# Editing a minibinder against a Lactococcus ArsC/Spx/MgsR family protein

The target was an ArsC/Spx/MgsR family protein from Lactococcus.

Target sequence: MILLYYATNSLSCRKSFAWFEHHNIKTLQKRIECITQKDLIHALSLTDHGFTDILKRGDLCTVELQAIIKDILTMSFNESIELILNHPEILRVPLIIDKNKLLIGHDSEKIRIFIPKSVRKFK

Starting binder sequence: QSPEEDFEAVLEFMMEKVDGQSPVVANKILRGAQRIYERFEAEGRSIDEWLAAAEAKVQEIEREAQ

In silico complex, binder last:
């Protein structure tokens, strides 16, 4: 099941919703504030660079949130997870996860990884 | 054990092994365990085989970090 974490009033999230709907692909949609440690670790296991791939850039955050992001990069992994769970707004949205597939933010080309493979002809 | 139960065990392993690690070491553990899982799943290898390989990979990463 494709898991889609979103924020309200996000243009990128609306673009991804529309894309999945257009392709008749079911998603389980959750607000980013409901993100769990398990789903964070799942997403991180699919990143190339860990936290920096899933966190917003500083120019998209208040000065206070920029300081939180800097702290995340210098503390223990579990401390960083706890800080993210207390401040989920620092995560990039949409965050889209399915087993071995990850997409961070809306990308009209990369989102195609979620198109189901057809039943193979020799089946 | 079902494929869903297997993947839950993979995530539980990951969560256990990253406890107390730096972000850099944790990222190496997560990526290593995930990449081995993808390969073993594609090859039809068992979760027990994956566990042995993932344990060995984690030990390698931890030795290099110390």
């Amino acid at each position: 099941m494709i898991l889609l974490y979103y924020a309200t009033n996000s243009l990128s999230c609306r673009k991804s919703f529309a894309w999945f709907e257009h392709h008749n692909i079911k998603t389980l949609q959750k607000r980013i504030e409901c993100i769990t440690q398990k789903d964070l670790i799942h997403a991180l296991s699919l990143t190339d660079h860990g936290f920096t791939d899933i966190l917003k850039r500083g120019d998209l955050c208040t000065v206070e949130l920029q300081a939180i992001i800097k702290d995340i990069l210098t503390m223990s992994f579990n401390e960083s997870i706890e800080l993210i769970l207390n401040h989920p707004e620092i995560l990039r949205v949409p965050l889209i996860i399915d087993k071995n597939k990850l997409l961070i933010g809306h990308d009209s080309e990369k989102i195609r990884i979620f198109i189901p493979k057809s039943v193979r002809k020799f089946k | 054990q079902s494929p869903e139960e297997d993947f839950e065990a993979v995530l539980e392993f990951m969560m256990e092994k990253v406890d107390g690690q730096s972000p850099v070491v944790a990222n190496k553990i997560l990526r290593g365990a995930q990449r081995i899982y993808e390969r073993f799943e594609a090859e039809g290898r068992s979760i027990d085989e994956w566990l042995a390989a993932a344990e060995a990979k984690v030990q390698e990463i931890e030795r290099e970090a110390q």

All structures and outcomes here are computed rather than measured, and real binding may differ.

## Contacts along the two helices

The first variant, F7Y + Q21V, changed the binder's Phe7, which lay against the target's His42, and Gln21, whose backbone hydrogen-bonded to that of the target's Phe77. With these edits in place, the binder was predicted to fall far below the starting design, which remained the reference, or best design so far. Val21 kept the backbone bond, and Tyr7 hydrogen-bonded to the target's His42 and Lys99 backbone. The binder's Gln34, however, lost its bond to the target's Asn100, so the new bonds may have come at a neighbor's expense.

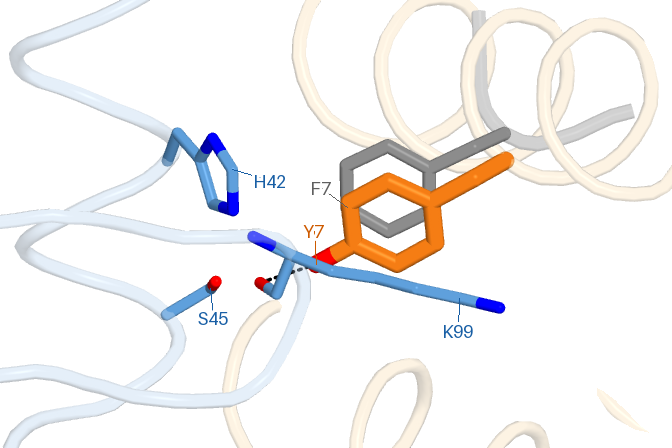
F7Y is shown with the old side chain in gray, the new one in orange, and the target's His42, Ser45 and Lys99 in blue. In every panel, a dashed line is a polar contact in that particular model; the text follows the consensus of the predictions, so the two can differ.

L30V + E38Q altered the second helix, where Leu30 touched the target's Leu44, Ser45 and Phe77, and Glu38 met its Asn100. Against the reference, this variant was predicted to bind far more tightly, and it became the new reference. Val30 touched only Ser45, while Gln38 stayed against Asn100. The binder's Gln34 exchanged its bond to Asn100 for bonds to the target's Ser45 and Lys99 backbone. The helix may have seated better, but neither edit could be credited alone.

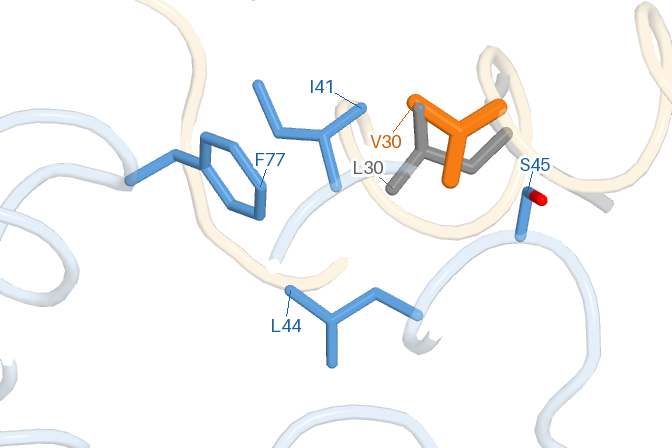
L30V is shown beside the target's Ile41, Leu44, Ser45 and Phe77.

Y37H + E41L replaced Tyr37, which rested on the target's Lys99, and Glu41, which formed a salt bridge with it. The predicted outcome was a much looser binder. Neither new residue held a steady target contact, and the binder's Gln34 lost its bond to the Lys99 backbone. Histidine offers a smaller ring and leucine no charge, which probably left the lysine without its partners.

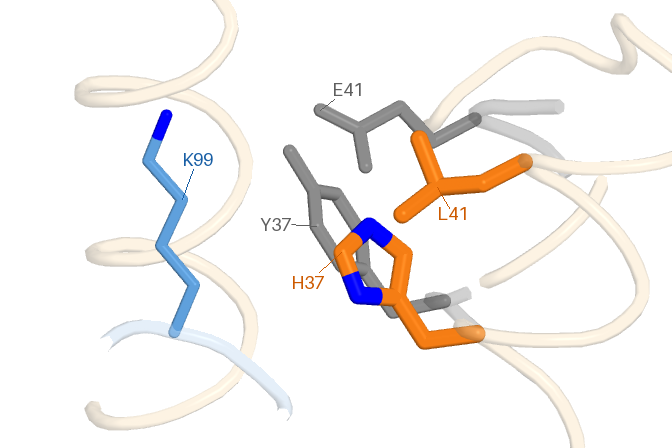
Y37H + E41L is shown with the target's Lys99.

P23A changed a proline at the start of the second helix that touched the target's Phe51, Met75 and Ser76. With alanine in place, the binder appeared to match the reference in the prediction, and the edit was not kept. Ala23 retained only Phe51, suggesting that the other contacts contributed little.

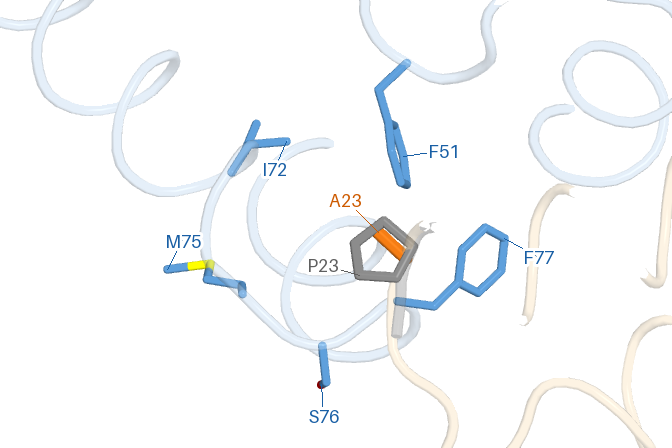
P23A is shown among the target's Phe51, Ile72, Met75, Ser76 and Phe77.

Y37V removed the ring lying on the target's Lys99 while leaving the binder's Glu41 intact. This variant was expected to bind far more weakly than the reference. Val37 made no lasting contact, and the binder's Gln34 lost its bond to the target's Ser45. Like histidine, valine probably lacked the reach to cover the lysine's hydrocarbon stem.

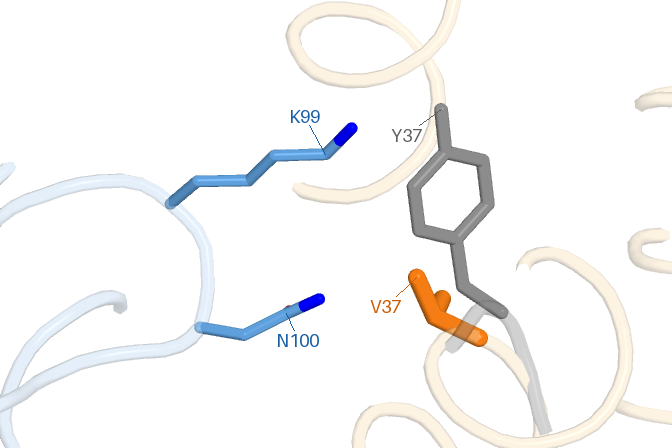
Y37V is shown near the target's Lys99 and Asn100.

## The helix face over the target's Ser45 and Phe77

V18Y + Q34R enlarged Val18, which touched the target's Phe77, and Gln34, which lay against its Ser45 and Leu46 and bonded to Ser45 and the Lys99 backbone. The modelled result was much looser binding. The binder could not be placed reliably on the target, so crowding by either larger residue was only a possible explanation.

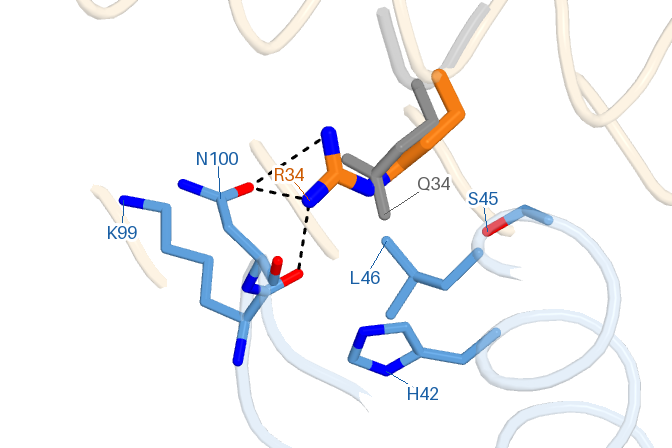
Q34R is shown with the target's His42, Ser45, Leu46, Lys99 and Asn100.

V30I added a carbon to a valine that touched only the target's Ser45. With this edit, the binder was predicted to perform about as well as the reference, and Val30 stayed. Ile30 also reached the target's Ile41, Leu44 and Phe77, but broader contact brought no evident benefit. Valine and isoleucine both branch close to the backbone, and that shape may have mattered more than size.

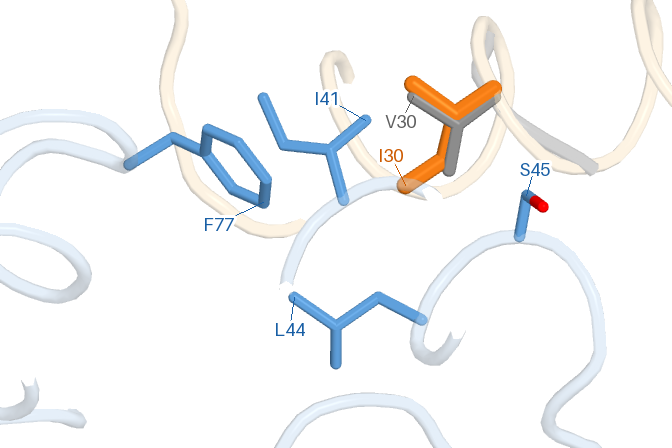
V30I is shown against the target's Ile41, Leu44, Ser45 and Phe77.

## The first helix and neighboring contacts

F7A + E41T changed Phe7, which in the reference touched the target's His42 and Lys99, and Glu41, the salt-bridge partner of Lys99. Compared with the reference, predicted binding was far weaker. Ala7 had no stable contact, Thr41 only grazed Lys99, and the binder's Gln34 lost its bond to that lysine's backbone. Losing the ring, the charge or both probably loosened this end of the interface.

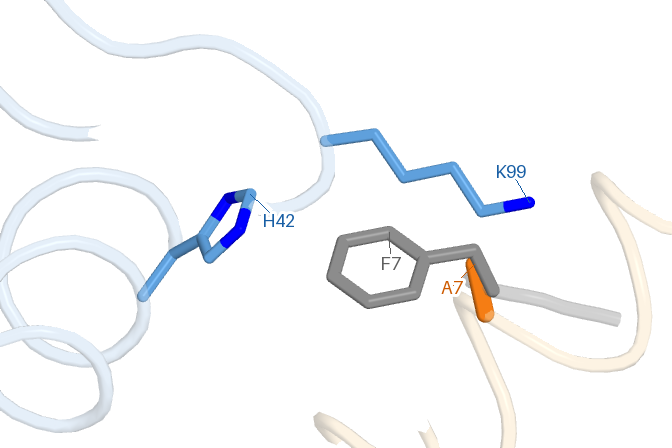
F7A is shown with the target's His42 and Lys99.

M15H replaced a methionine lying across the target's Gln37, Lys38 and Ile41. The computed outcome was a looser binder. His15 hydrogen-bonded to Gln37 and still touched Ile41, but left Lys38. A flexible, nonpolar chain seemed to suit this surface better than a rigid, polar ring.

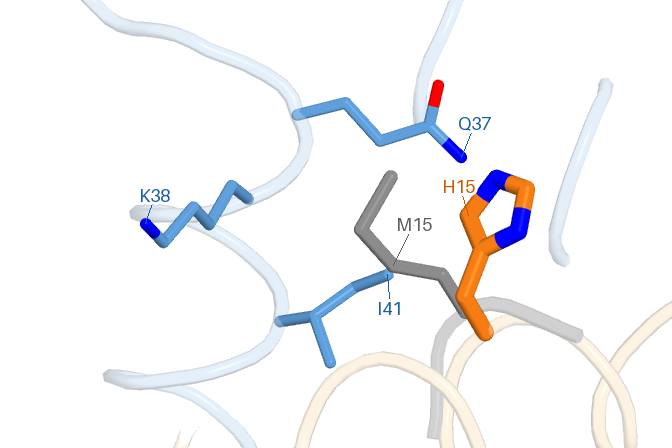
M15H is shown beside the target's Gln37, Lys38 and Ile41.

F7H + A26E changed Phe7, against the target's His42 and Lys99, and Ala26, against its Phe77. With both in place, the binder was predicted to underperform the reference by a wide margin. The new residues kept those contacts, but the binder's Gln21 lost its backbone bond to Phe77, and its Gln34 lost the bond to the target's Ser45 while gaining one to Asn100. A charged glutamate beside an aromatic ring may have been costly, although the histidine could also have contributed.

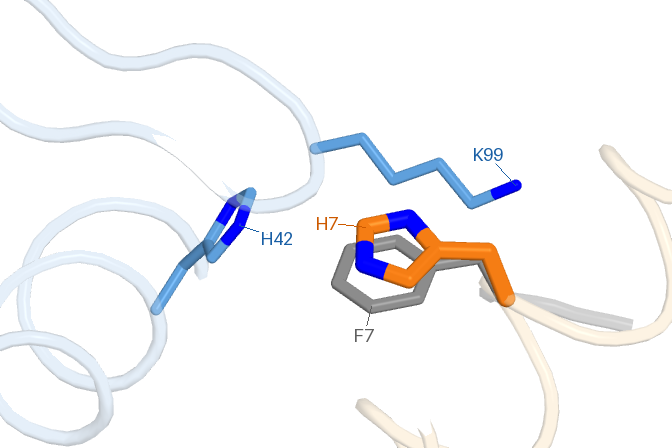
F7H is shown with the target's His42 and Lys99.

## Polar contacts and their surroundings

R31K + E41P replaced Arg31, which touched the target's Ser45 and bonded to its Thr47 backbone, and Glu41, which paired with its Lys99. The variant was expected to bind much more weakly than the reference. Lys31 preserved the arginine's contacts and added a bond to the target's Asp48 backbone, whereas Pro41 lost hold of Lys99. Proline lacks a charge and disrupts helices, making it the likelier cause, though it was not tested alone.

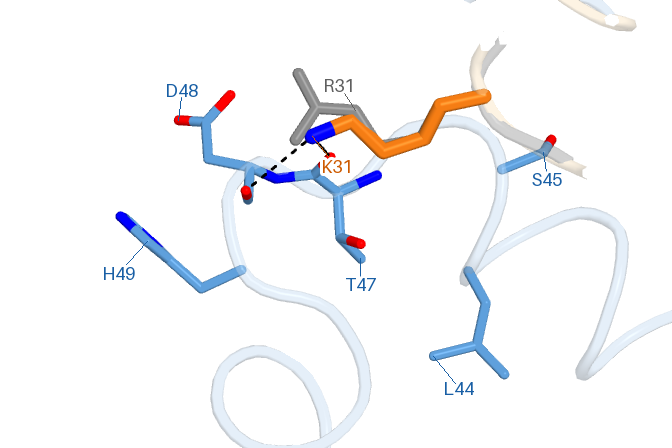
R31K is shown near the target's Leu44, Ser45, Thr47, Asp48 and His49.

Q34S shortened the glutamine that touched the target's Leu46 and linked its Ser45 and Lys99 backbone. The prediction was a far looser binder. Ser34 touched only Ser45 and made neither hydrogen bond. Serine is polar too, but was apparently too short to span the site.

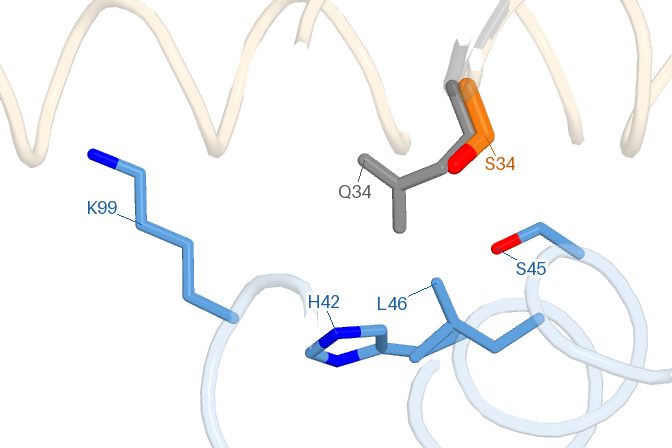
Q34S is shown with the target's His42, Ser45, Leu46 and Lys99.

F7Y, now alone, added a hydroxyl to the ring touching the target's His42 and Lys99. With it in place, the binder appeared to underperform the reference in the prediction. Tyr7 again bonded to His42 and the Lys99 backbone, while the binder's Gln34 lost its own bond to that backbone. As in the first variant, tyrosine's gains coincided with a loss at Gln34, suggesting that it disturbed an existing network.

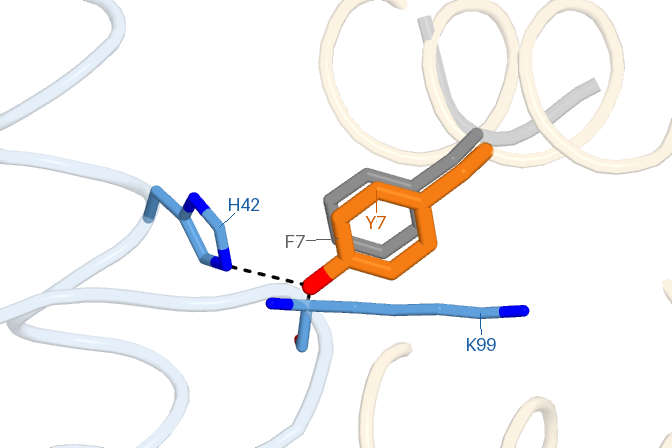
F7Y is shown between the target's His42 and Lys99.

D19T + E41A changed Asp19, a loop residue hydrogen-bonded to the target's Asn78, and Glu41, salt-bridged to its Lys99. Against the reference, modelled binding was weaker. Thr19 merely brushed Asn78, and Ala41 made no steady contact. Either lost polar interaction could have accounted for the decline.

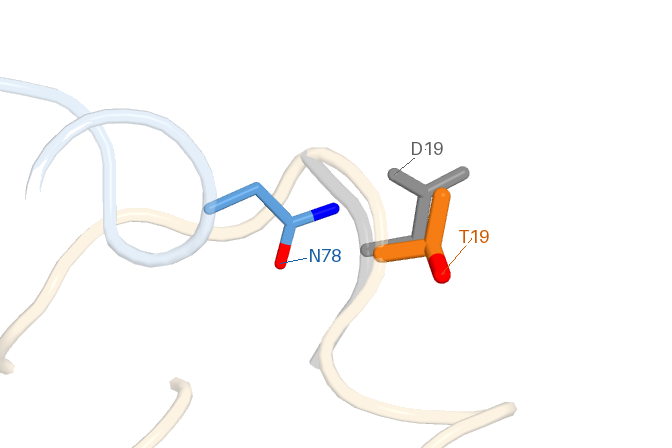
D19T is shown beside the target's Asn78.

Q38R replaced the glutamine resting against the target's Asn100. The predicted result was looser binding. Arg38 scarcely reached Asn100, perhaps because a long, positive side chain was poorly accommodated so near the target's Lys99.

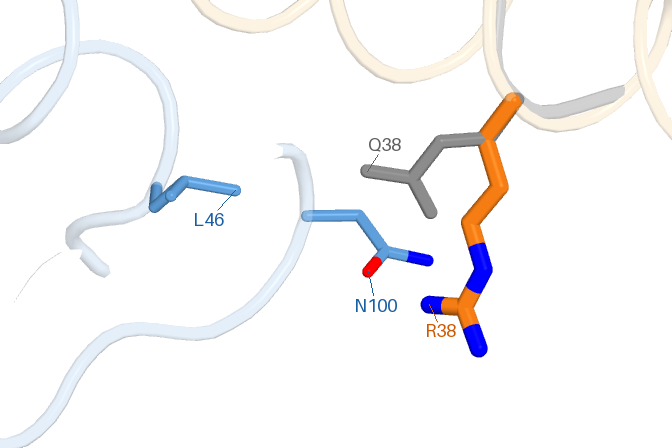
Q38R is shown with the target's Leu46 and Asn100.

## The target's Thr47 loop and nearby Phe77

N27Q + Q38E lengthened Asn27, which only skimmed the target's Leu44, Thr47 and Gly50, and restored glutamate in place of Gln38, beside its Asn100. With these edits, the binder was expected to roughly match the reference, and neither was carried forward. Gln27 bonded to the Leu44 and Thr47 backbones and the Thr47 side chain, and the binder's Arg31 gained a salt bridge with the target's Asp48. Glu38 still touched Asn100, but the binder's Gln34 traded its bonds to the target's Ser45 and Lys99 for one to Asn100. Gains and losses may have cancelled.

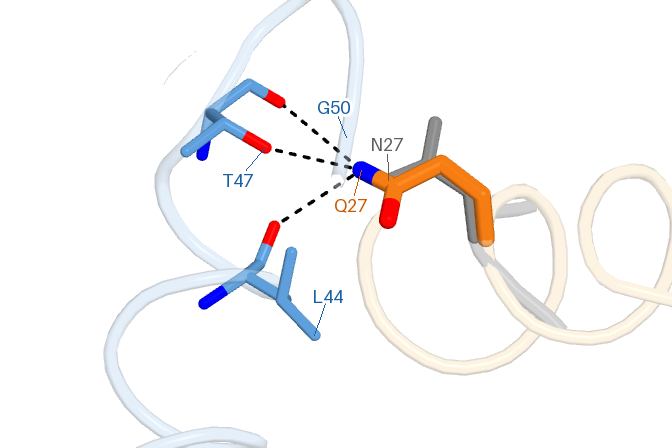
N27Q is shown near the target's Leu44, Thr47 and Gly50.

N27H alone replaced the same asparagine, with its faint contacts to the target's Leu44, Thr47 and Gly50. This variant was predicted to bind more tightly and became the reference. His27 hydrogen-bonded to the backbones of all three and to the Thr47 side chain, and lay against the target's Asp48, His49 and Gly50. The binder's Arg31 again paired with Asp48, this time with the Gln34 bonds preserved. A ring able to donate and accept hydrogen bonds probably suited the loop's exposed backbone.

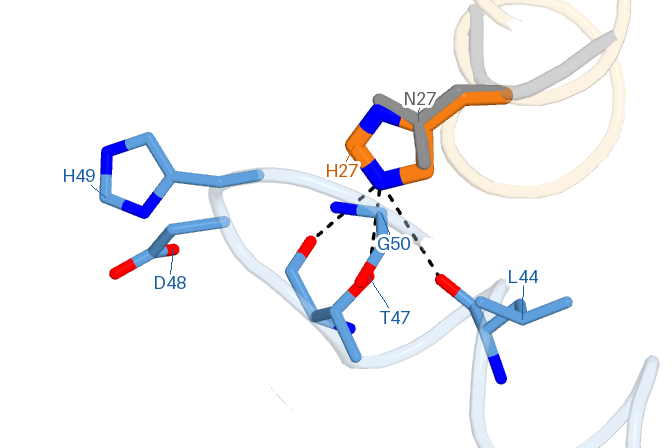
N27H is shown with the target's Leu44, Thr47, Asp48, His49 and Gly50.

A26R replaced the small alanine facing the target's Phe77. The computed outcome was far looser binding, and no reliable arrangement of the complex emerged. Together with the earlier glutamate variant, this suggested little tolerance for a long, charged side chain here.

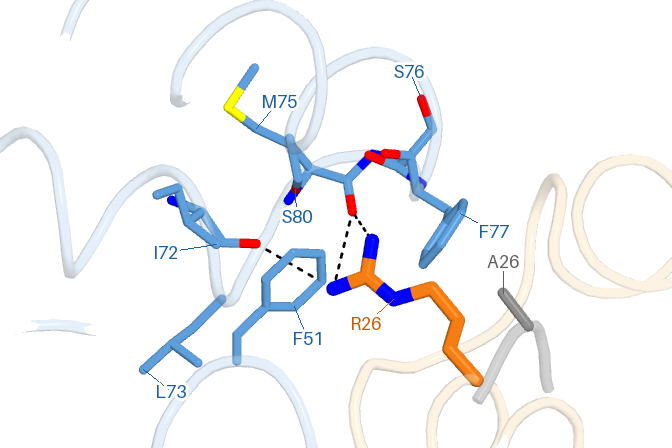
A26R is shown among the target's Phe51, Ile72, Leu73, Met75, Ser76, Phe77 and Ser80.

## What the target asked of a binder

The best design carried N27H + L30V + E38Q. It had a confidently modelled interface and was predicted to bind far more tightly than the starting design.

Final binder sequence: QSPEEDFEAVLEFMMEKVDGQSPVVAHKIVRGAQRIYQRFEAEGRSIDEWLAAAEAKVQEIEREAQ

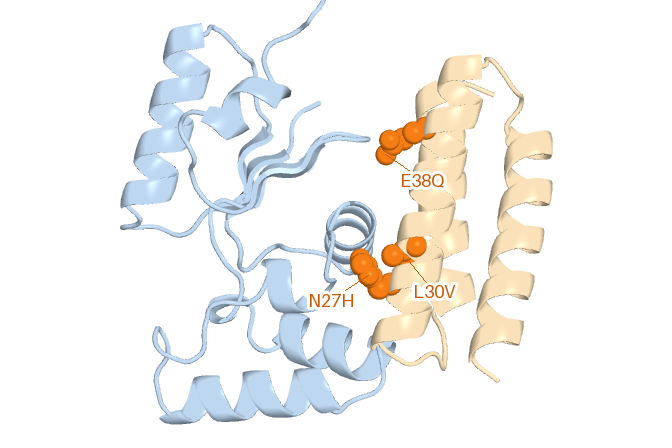
The final complex is shown with the target in pale blue, the binder in pale orange, and side chains that differ from the start as orange spheres.

The predictions favored a binder that surrounded the target's Lys99 with a plain aromatic ring at position 7, a tyrosine at 37 and a negative charge at 41, although Glu41 was never edited alone. Glutamine at 34 supplied the reach to link that lysine's backbone to the target's Ser45, with another glutamine at 38 beside its Asn100. Histidine at 27 suited the target's Thr47 loop, supported by the binder's Arg31. The nonpolar contacts favored flexible methionine at 15, small alanine at 26 and valine or isoleucine at 30, while position 23 accepted proline or alanine.

The predictions argued against shortening the binder's side chains at 34 and 37, placing arginine at 26 or 38, and adding polar groups at 7 or 15. New hydrogen bonds were favored where they filled a poorly engaged site and left neighboring contacts intact.